# A nanobody against Kluyvera H-NS/StpA-binding protein 2

Target sequence: MTVLDYLLKFRKVNSLETLEKLYDHLNYSLTSTEELINMYRAADHRRAELVSGGRLYDVGQVPKSVWRFVQ

Starting nanobody: QVQLQESGGGLVQAGGSLRLSCAKSGRPIRLVSMGWFRQAPGKEREFVAAIFLITGTTNYADSVKGRFTILRDKGMNTAYLQMNSLEPEDTAVYYCAATKRSLEHGFEPQFWGQGTQVTVSS

Predicted starting complex, target first:
């Protein structure tokens, strides 16, 4: 699965709490380095969207100013 | 619950070496990054080194580059800090730190060890 594929999976949830539960499950269950890296990028992207009031950004297009709010 | 336990601290003469270890135990979660911070008396805690566990990518504070090396085991539950060419200014409590969250824009620890004392005498 690509970064976008994981991002679309994460966009099915709308709170940081539910996002982190899905992330924890995937972080436990995935074994491929490539899959984990793609999933990590997508999860961090979705965290940025949720702290921006749910605004959607294309992959690679999250403004630098948003990242200071992702914890 | 995730627990981090440091070991390997102690007293060493200037120019000497020490190797710190940090073992993760508790819940079977995959850590993403592990690292080390240190705090000398009267100073703020400062970043020393971090490693992104799945790739082995490392980052170091400028003050320790070339002298300290962060290492991981293949099980990704243990990190090491090899400290060479130690100076009295390296004297501090060294804290292991880790996170399970993938943060592209920094190392923000979620889990902390209790600390291990390193004392470098002249």
């Amino acid at each position: 699965m690509t970064v976008l594929d994981y991002l679309l999976k994460f966009r099915k949830v709308n709170s940081l709490e539910t996002l982190e539960k899905l992330y924890d499950h995937l972080n436990y269950s995935l074994t491929s380095t490539e899959e984990l890296i793609n999933m990590y990028r997508a999860a961090d992207h979705r965290r940025a969207e949720l702290v921006s009031g749910g605004r959607l950004y294309d992959v690679g297009q999250v403004p630098k100013s948003v990242w200071r709010f992702v914890q | 619950q995730v627990q981090l336990q440091e070991s390997g601290g102690g007293l060493v003469q200037a120019g000497g070496s020490l190797r710190l270890s940090c073992a993760k135990s508790g819940r079977p979660i995959r850590l993403v990054s592990m690292g080390w911070f240190r705090q000398a008396p009267g100073k703020e805690r400062e970043f020393v080194a971090a490693i992104f566990l799945i790739t082995g990518t490392t980052n170091y504070a400028d003050s320790v580059k070339g002298r300290f090396t962060i290492l991981r085991d293949k099980g990704m539950n243990t990190a090491y800090l090899q400290m060479n060419s130690l100076e009295p200014e390296d004297t501090a409590v060294y804290y292991c730190a880790a996170t399970k969250r993938s943060l592209e824009h920094g190392f923000e620890p979620q889990f902390w060890g209790q600390g291990t004392q390193v004392t470098v005498s002249s």

The site on H-NS/StpA-binding protein 2 is largely helical. The nanobody's CDR1 and CDR2 loops meet target Asn27, Leu36, Ile37 and Tyr40, while CDR3 reaches target Glu20, Asp24, Asp44 and Trp67.

All structures are computed, so every binding verdict is a prediction rather than a measurement. Numbering is sequential along each chain, and residues are the nanobody's unless assigned to the target. Each design modifies the template, the best sequence so far, and only improvements carry forward.

## CDR1 and its partner loops

A design with phenylalanine in place of Arg30 and Ser102, tryptophan in place of Phe52 and tyrosine in place of Arg101 is predicted to beat the template. Agree or disagree?

Disagree; it fares far worse. No reliable pose emerges, perhaps partly because aromatic rings cannot reproduce the arginines' polar contacts.

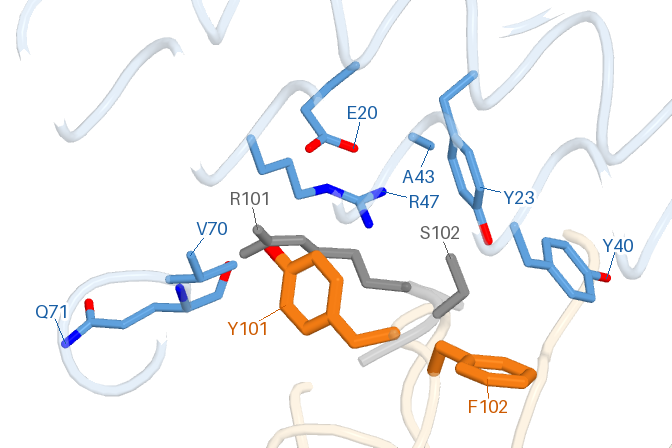
Tyr101 and Phe102 overlaid on the template pose near target Glu20 and Tyr40, with old side chains gray, new ones orange and target residues blue. Throughout, dashed lines are the polar contacts of just the one model drawn; only those that persist from model to model count as bonds in the text.

Is binding tighter or looser with lysine in place of Arg30, histidine in place of Phe52 and isoleucine in place of Thr55 and Ser102?

Far looser, the prediction says. Phe52 and Ser102 originally rest against target Tyr40, but their replacements cannot be placed with confidence.

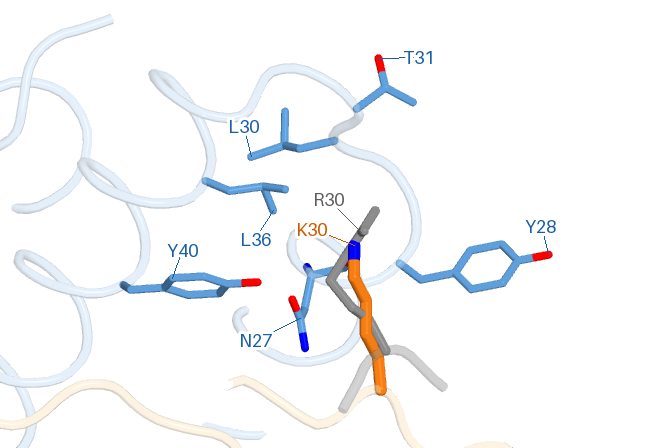
Lysine in place of Arg30, near target Asn27 and Leu36.

Only improvements fit the budget. Does threonine in place of Arg30 qualify, alongside asparagine for Ile54, alanine for Lys100 and tryptophan for Ser102?

No; predicted binding plunges. The pose is uncertain, though alanine cannot keep Lys100's salt bridge to target Asp24.

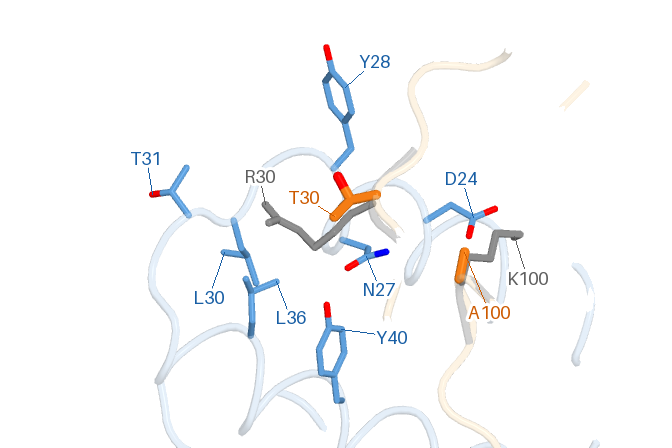
Thr30 and Ala100 overlaid on the template pose near target Asn27 and Asp24.

Asparagine in place of Arg30, with phenylalanine in place of His105, improves predicted binding. True?

False; it weakens. Asn30 keeps hydrogen bonds to target Asn27 but no longer reaches target Leu30 or Leu36. Phe105 lies against target Trp67 and Val70 without histidine's hydrogen bond. Either loss could matter.

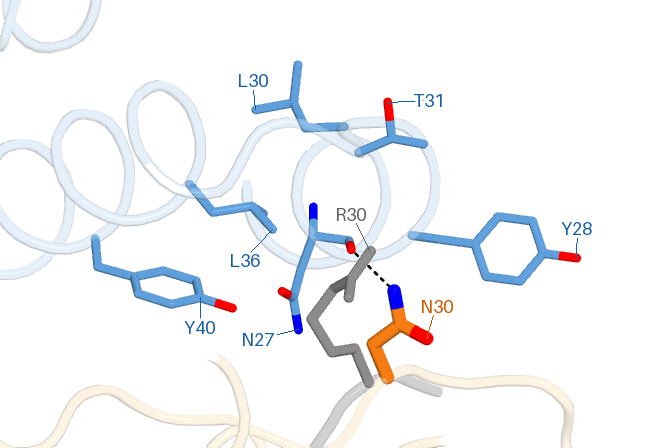
Asparagine in place of Arg30, near target Asn27, Leu30 and Leu36.

Tighter or looser with tyrosine in place of Arg30 and leucine in place of Arg101?

Much looser, as modelled. No dependable pose forms, and leucine lacks the charge that pairs Arg101 with target Glu20.

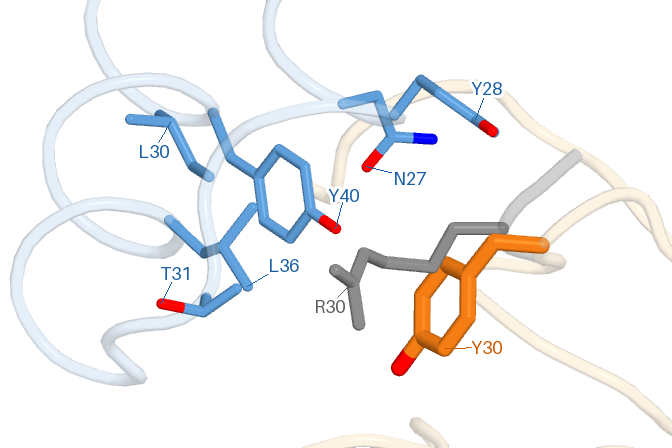
Tyr30 overlaid on the template pose near target Asn27 and Leu36.

Is phenylalanine in place of Arg30 worth funding, with glutamate for Thr55, lysine for Ser102 and leucine for Glu104?

No; expected binding falls steeply. The new contacts are unresolved, although phenylalanine's ring cannot donate arginine's hydrogen bonds to the target backbone.

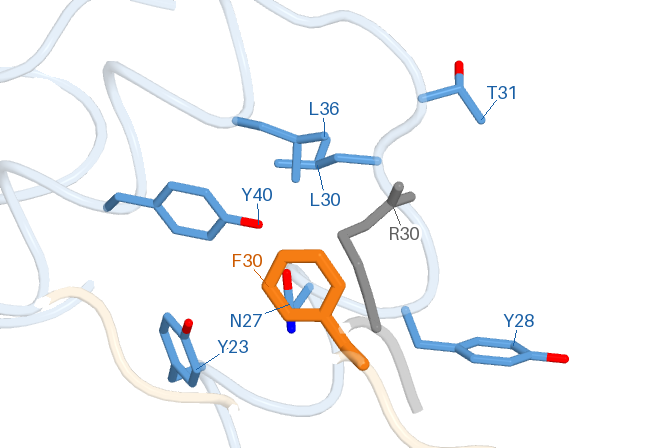
Phe30 overlaid on the template pose near target Asn27 and Leu30.

## Around target Tyr40

Serine in place of Phe52, with glycine in place of Ser102, makes a better predicted binder. Agree?

Disagree; it is about equal. Packing on target Tyr40 diminishes, while Thr55 settles against target Ile37 and Lys100 against target Tyr23, possibly compensating. Arg101 switches its salt bridge from target Glu20 to target Asp44.

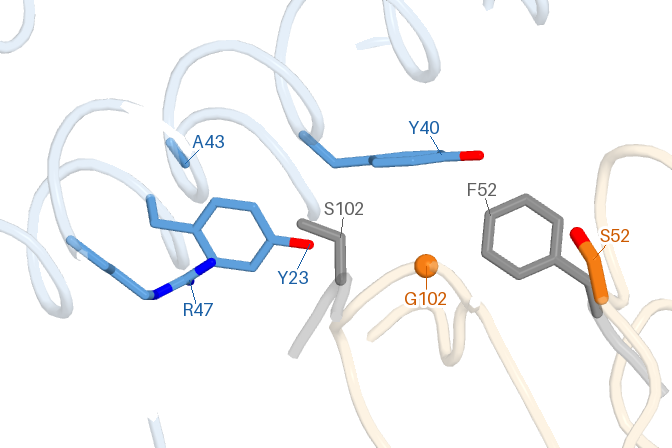
The Ser52 and Gly102 substitutions, with target Tyr23 and Tyr40.

Tighter or looser with glycine in place of Val32 and aspartate in place of Glu104?

Looser, by prediction. Asp104 trades a backbone hydrogen bond to target Asp44 for a salt bridge to target Arg41, and Gly32 loses touch with target Tyr40. The losses apparently outweigh the gain.

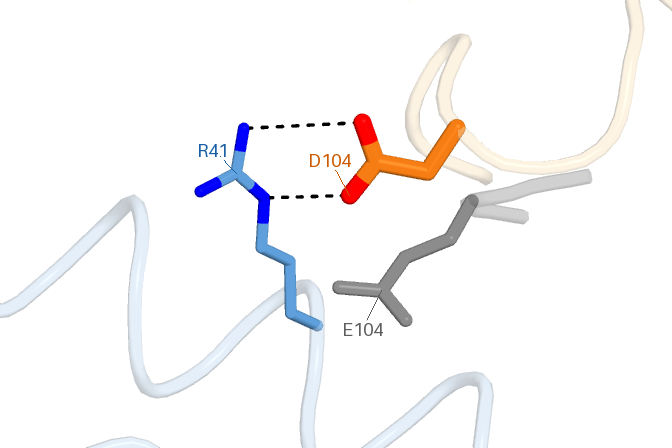
Aspartate in place of Glu104 near target Arg41, with the template overlaid on the new pose.

## CDR3 and the charged surface

Does alanine in place of Arg101, with lysine in place of His105, qualify as an improvement?

It does not; computed binding drops. Alanine gives up the salt bridge to target Glu20, while Lys105 leaves target Trp67 for target Val70.

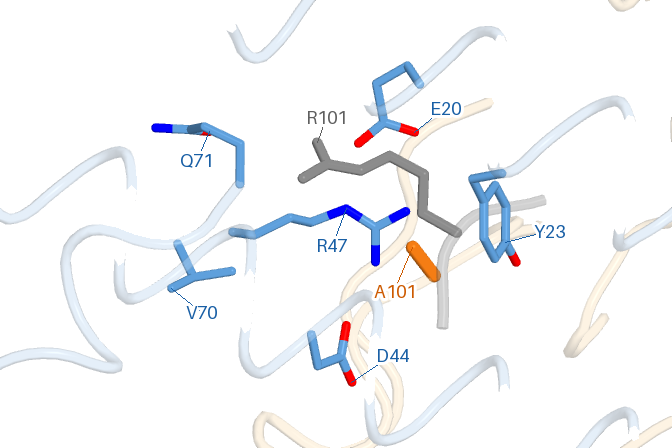
Alanine in place of Arg101, near target Glu20 and Arg47.

Valine in place of Arg101, with tryptophan in place of Leu103, strengthens predicted binding. Agree?

Disagree; it is worse. Val101 still meets target Arg47 but forms no salt bridge, Trp103 only grazes target Asp44, and both positions lose target Gln71.

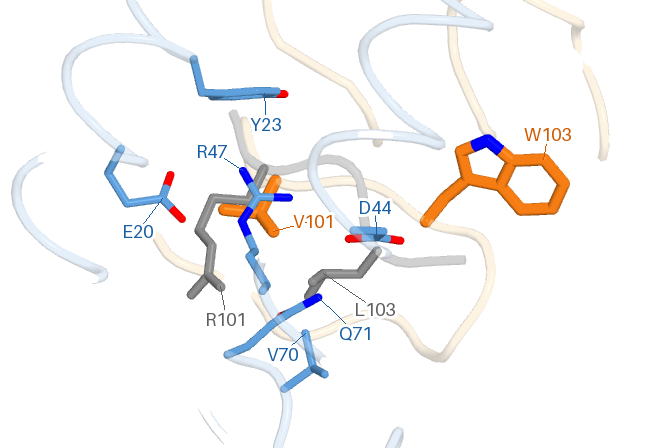
The Val101 and Trp103 substitutions, with target Asp44, Arg47 and Gln71.

Tighter or looser with tyrosine in place of Arg101 and histidine in place of Leu103?

Looser, as modelled. The pose shifts, bringing Tyr101 against target Tyr40, Arg41 and Asp44, and His103 against target Trp67. These contacts seemingly cannot repay the lost salt bridge and Arg30's lost packing on target Leu36.

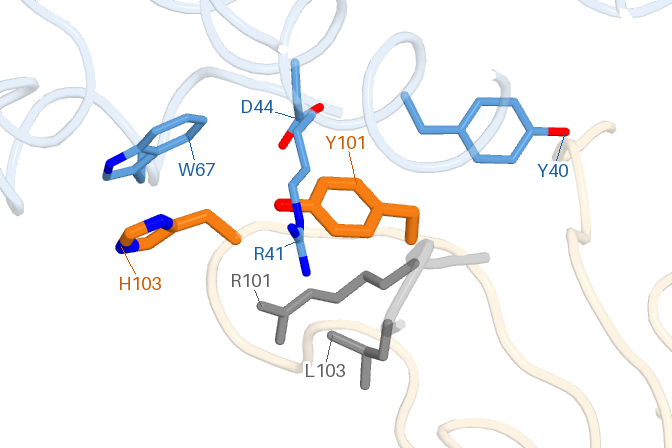
Tyr101 and His103 near target Tyr40 and Trp67, with the template overlaid on the new pose.

Does tryptophan in place of Val32 merit the budget, with glutamate for Arg101, proline for Ser102 and valine for Leu103?

No; predicted binding falls sharply. With no trustworthy pose, repulsion from target Glu20 and a proline-constrained loop are only possibilities.

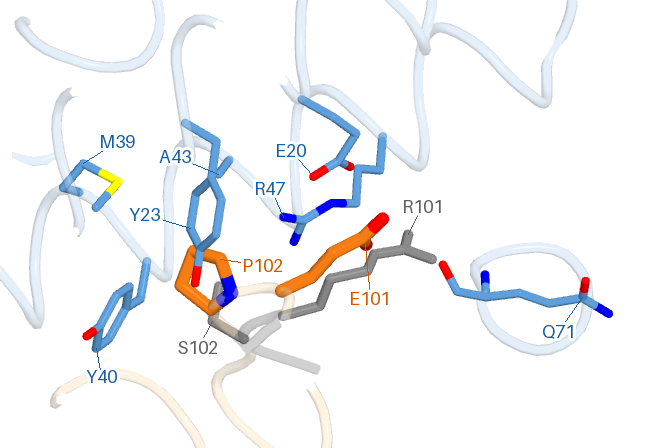
Glu101 and Pro102 overlaid on the template pose near target Glu20 and Tyr40.

Tyrosine in place of Arg101, with proline in place of Glu108, is predicted to outperform the template. True?

False; it is far worse, and its placement is uncertain. Glu108 has no steady contact to lose, so proline may disturb the loop, compounding the arginine's absence.

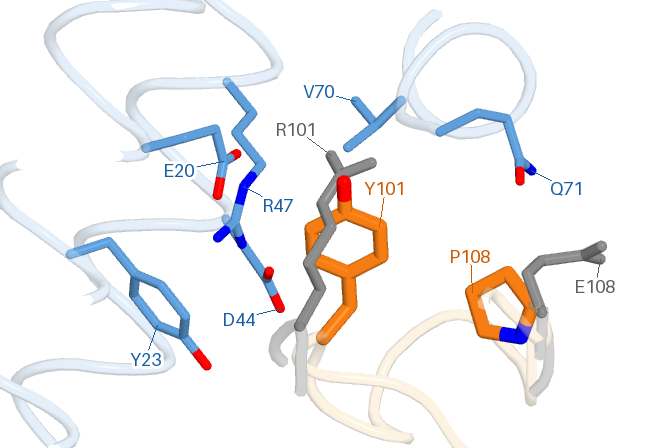
The Tyr101 and Pro108 substitutions, with target Glu20 and Val70.

Tighter or looser with isoleucine in place of Thr55, aspartate for Arg101, arginine for Glu108 and tyrosine for Pro109?

Far looser, by computation. No clear pose explains it, though Asp101 would bring negative charge toward target Glu20.

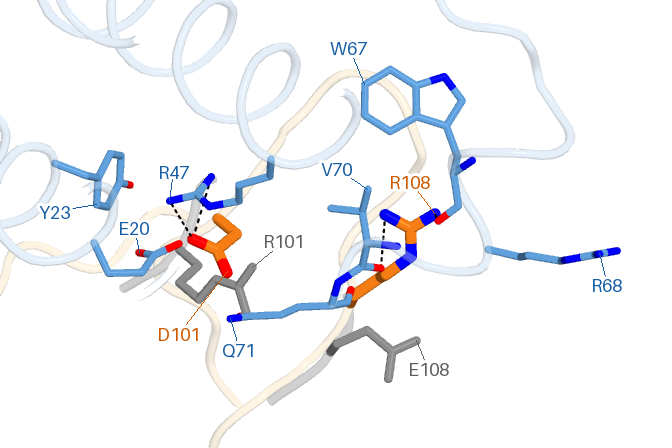
The Asp101 and Arg108 substitutions, with target Glu20 and Val70.

Does isoleucine in place of Val32 earn funding, with asparagine for Ile54, tyrosine for Arg101 and aspartate for Glu104?

No; expected binding is much weaker. The geometry is unresolved, but Arg101's charge is gone, and polar asparagine may poorly suit Ile54's spot against target Ile37 and Tyr40.

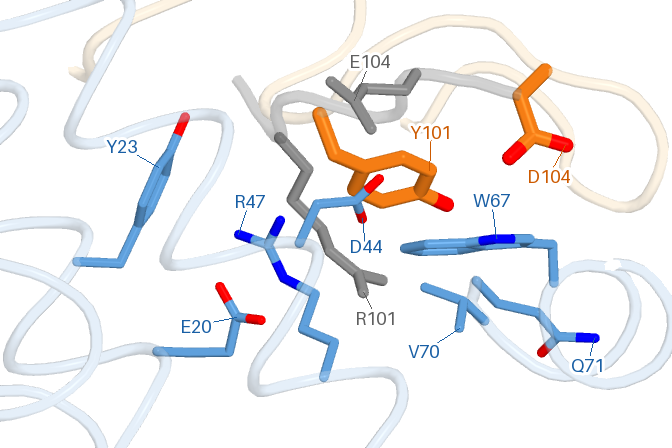
Tyr101 and Asp104 overlaid on the template pose near target Glu20 and Asp44.

Valine in place of Ile29, tryptophan in place of Ser102 and arginine in place of Glu104 and Glu108 improve predicted binding. Agree or disagree?

Agree; this design becomes the template. Trp102 spreads across target Tyr40, Arg41 and Asp44, where serine meets only the tyrosine. Arg104 keeps the backbone hydrogen bond to target Asp44, removes a like-charge pairing and leans on target Trp67. Arg108 hydrogen-bonds to the backbone of target Val70, while Val29 merely brushes target Tyr28. Broader packing and better-matched charge probably help, but no substitution is isolated.

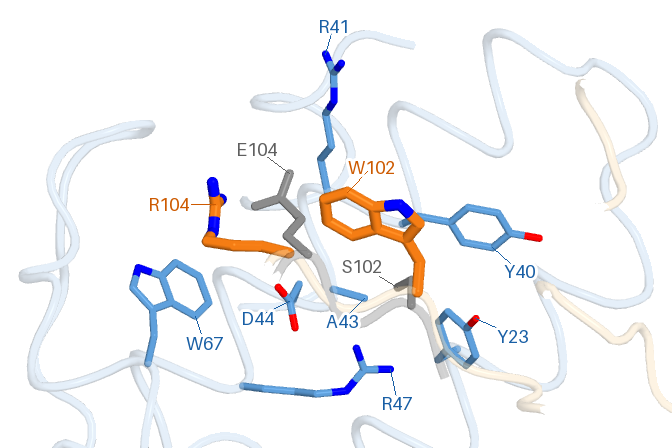
The Trp102 and Arg104 substitutions, with target Tyr40, Asp44 and Trp67.

## The flanks of the site

Tighter or looser with alanine in place of Val29 and tyrosine in place of His105?

Neither, really; predicted binding is level and the template stays. Ala29 still skims target Tyr28, and tyrosine's ring rests on target Trp67 as histidine's does.

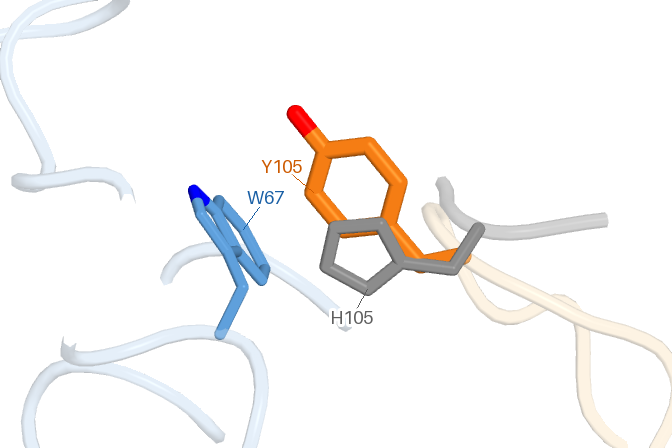
Tyrosine in place of His105, beside target Trp67.

With a budget for improvements only, does aspartate in place of Lys100 qualify, alongside glycine in place of Leu103?

It qualifies; predicted binding rises, and both join the template. Asp100 keeps the backbone hydrogen bond to target Tyr23 but faces target Asp24 with like charge, and Gly103 gives up target Gln71. However, Arg101 now packs against target Tyr23 and bridges to target Asp24 as well as Glu20. Removing the competing lysine or loosening the loop may allow this.

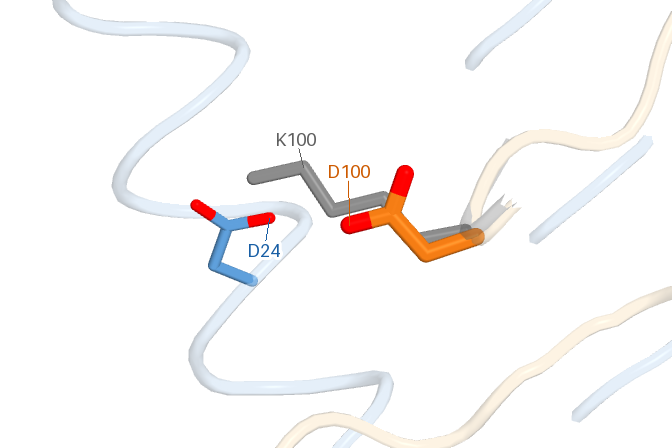
Aspartate in place of Lys100, beside target Asp24.

Aspartate in place of Arg30, leucine in place of Asp100 and Arg101, and isoleucine in place of Arg104 make a better predicted binder. Agree?

Disagree; it is far worse. No convincing pose remains, plausibly because stripping these arginines removes hydrogen bonds and attraction to the target's acidic residues.

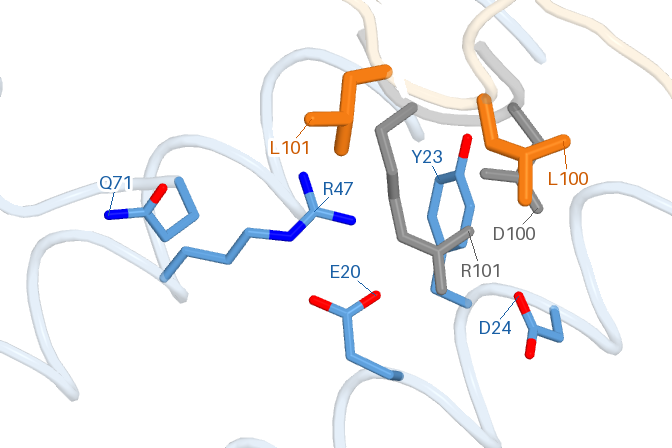
Leu100 and Leu101 overlaid on the template pose near target Glu20 and Asp24.

## The whole interface

The best design carries Val29, Asp100, Trp102, Gly103, Arg104 and Arg108, and is predicted to bind far better than the starting nanobody.

Its sequence: QVQLQESGGGLVQAGGSLRLSCAKSGRPVRLVSMGWFRQAPGKEREFVAAIFLITGTTNYADSVKGRFTILRDKGMNTAYLQMNSLEPEDTAVYYCAATDRWGRHGFRPQFWGQGTQVTVSS

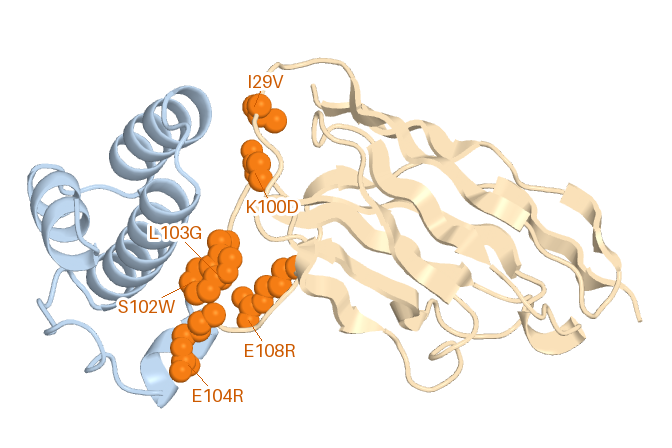
The final complex, with the target pale blue, the nanobody pale orange and substituted side chains as orange spheres.

The predictions favor arginine at position 30, reaching the backbone of target Asn27 and Leu30, and at 101, pairing with target Glu20 and Asp24. Every design replacing either fares worse, though always with other substitutions present. Hydrophobic Val32, Phe52 and Ile54 cover the target helix from Thr33 to Tyr40, with Phe52 apparently dispensable in one combination.

In CDR3, they favor tryptophan at 102 together with arginines at 104 and 108, and aspartate at 100 together with glycine at 103. Histidine or tyrosine at 105 suits target Trp67. They discourage acidic or hydrophobic replacements for Arg30 and Arg101, and adding bulk elsewhere does not appear to rescue their loss.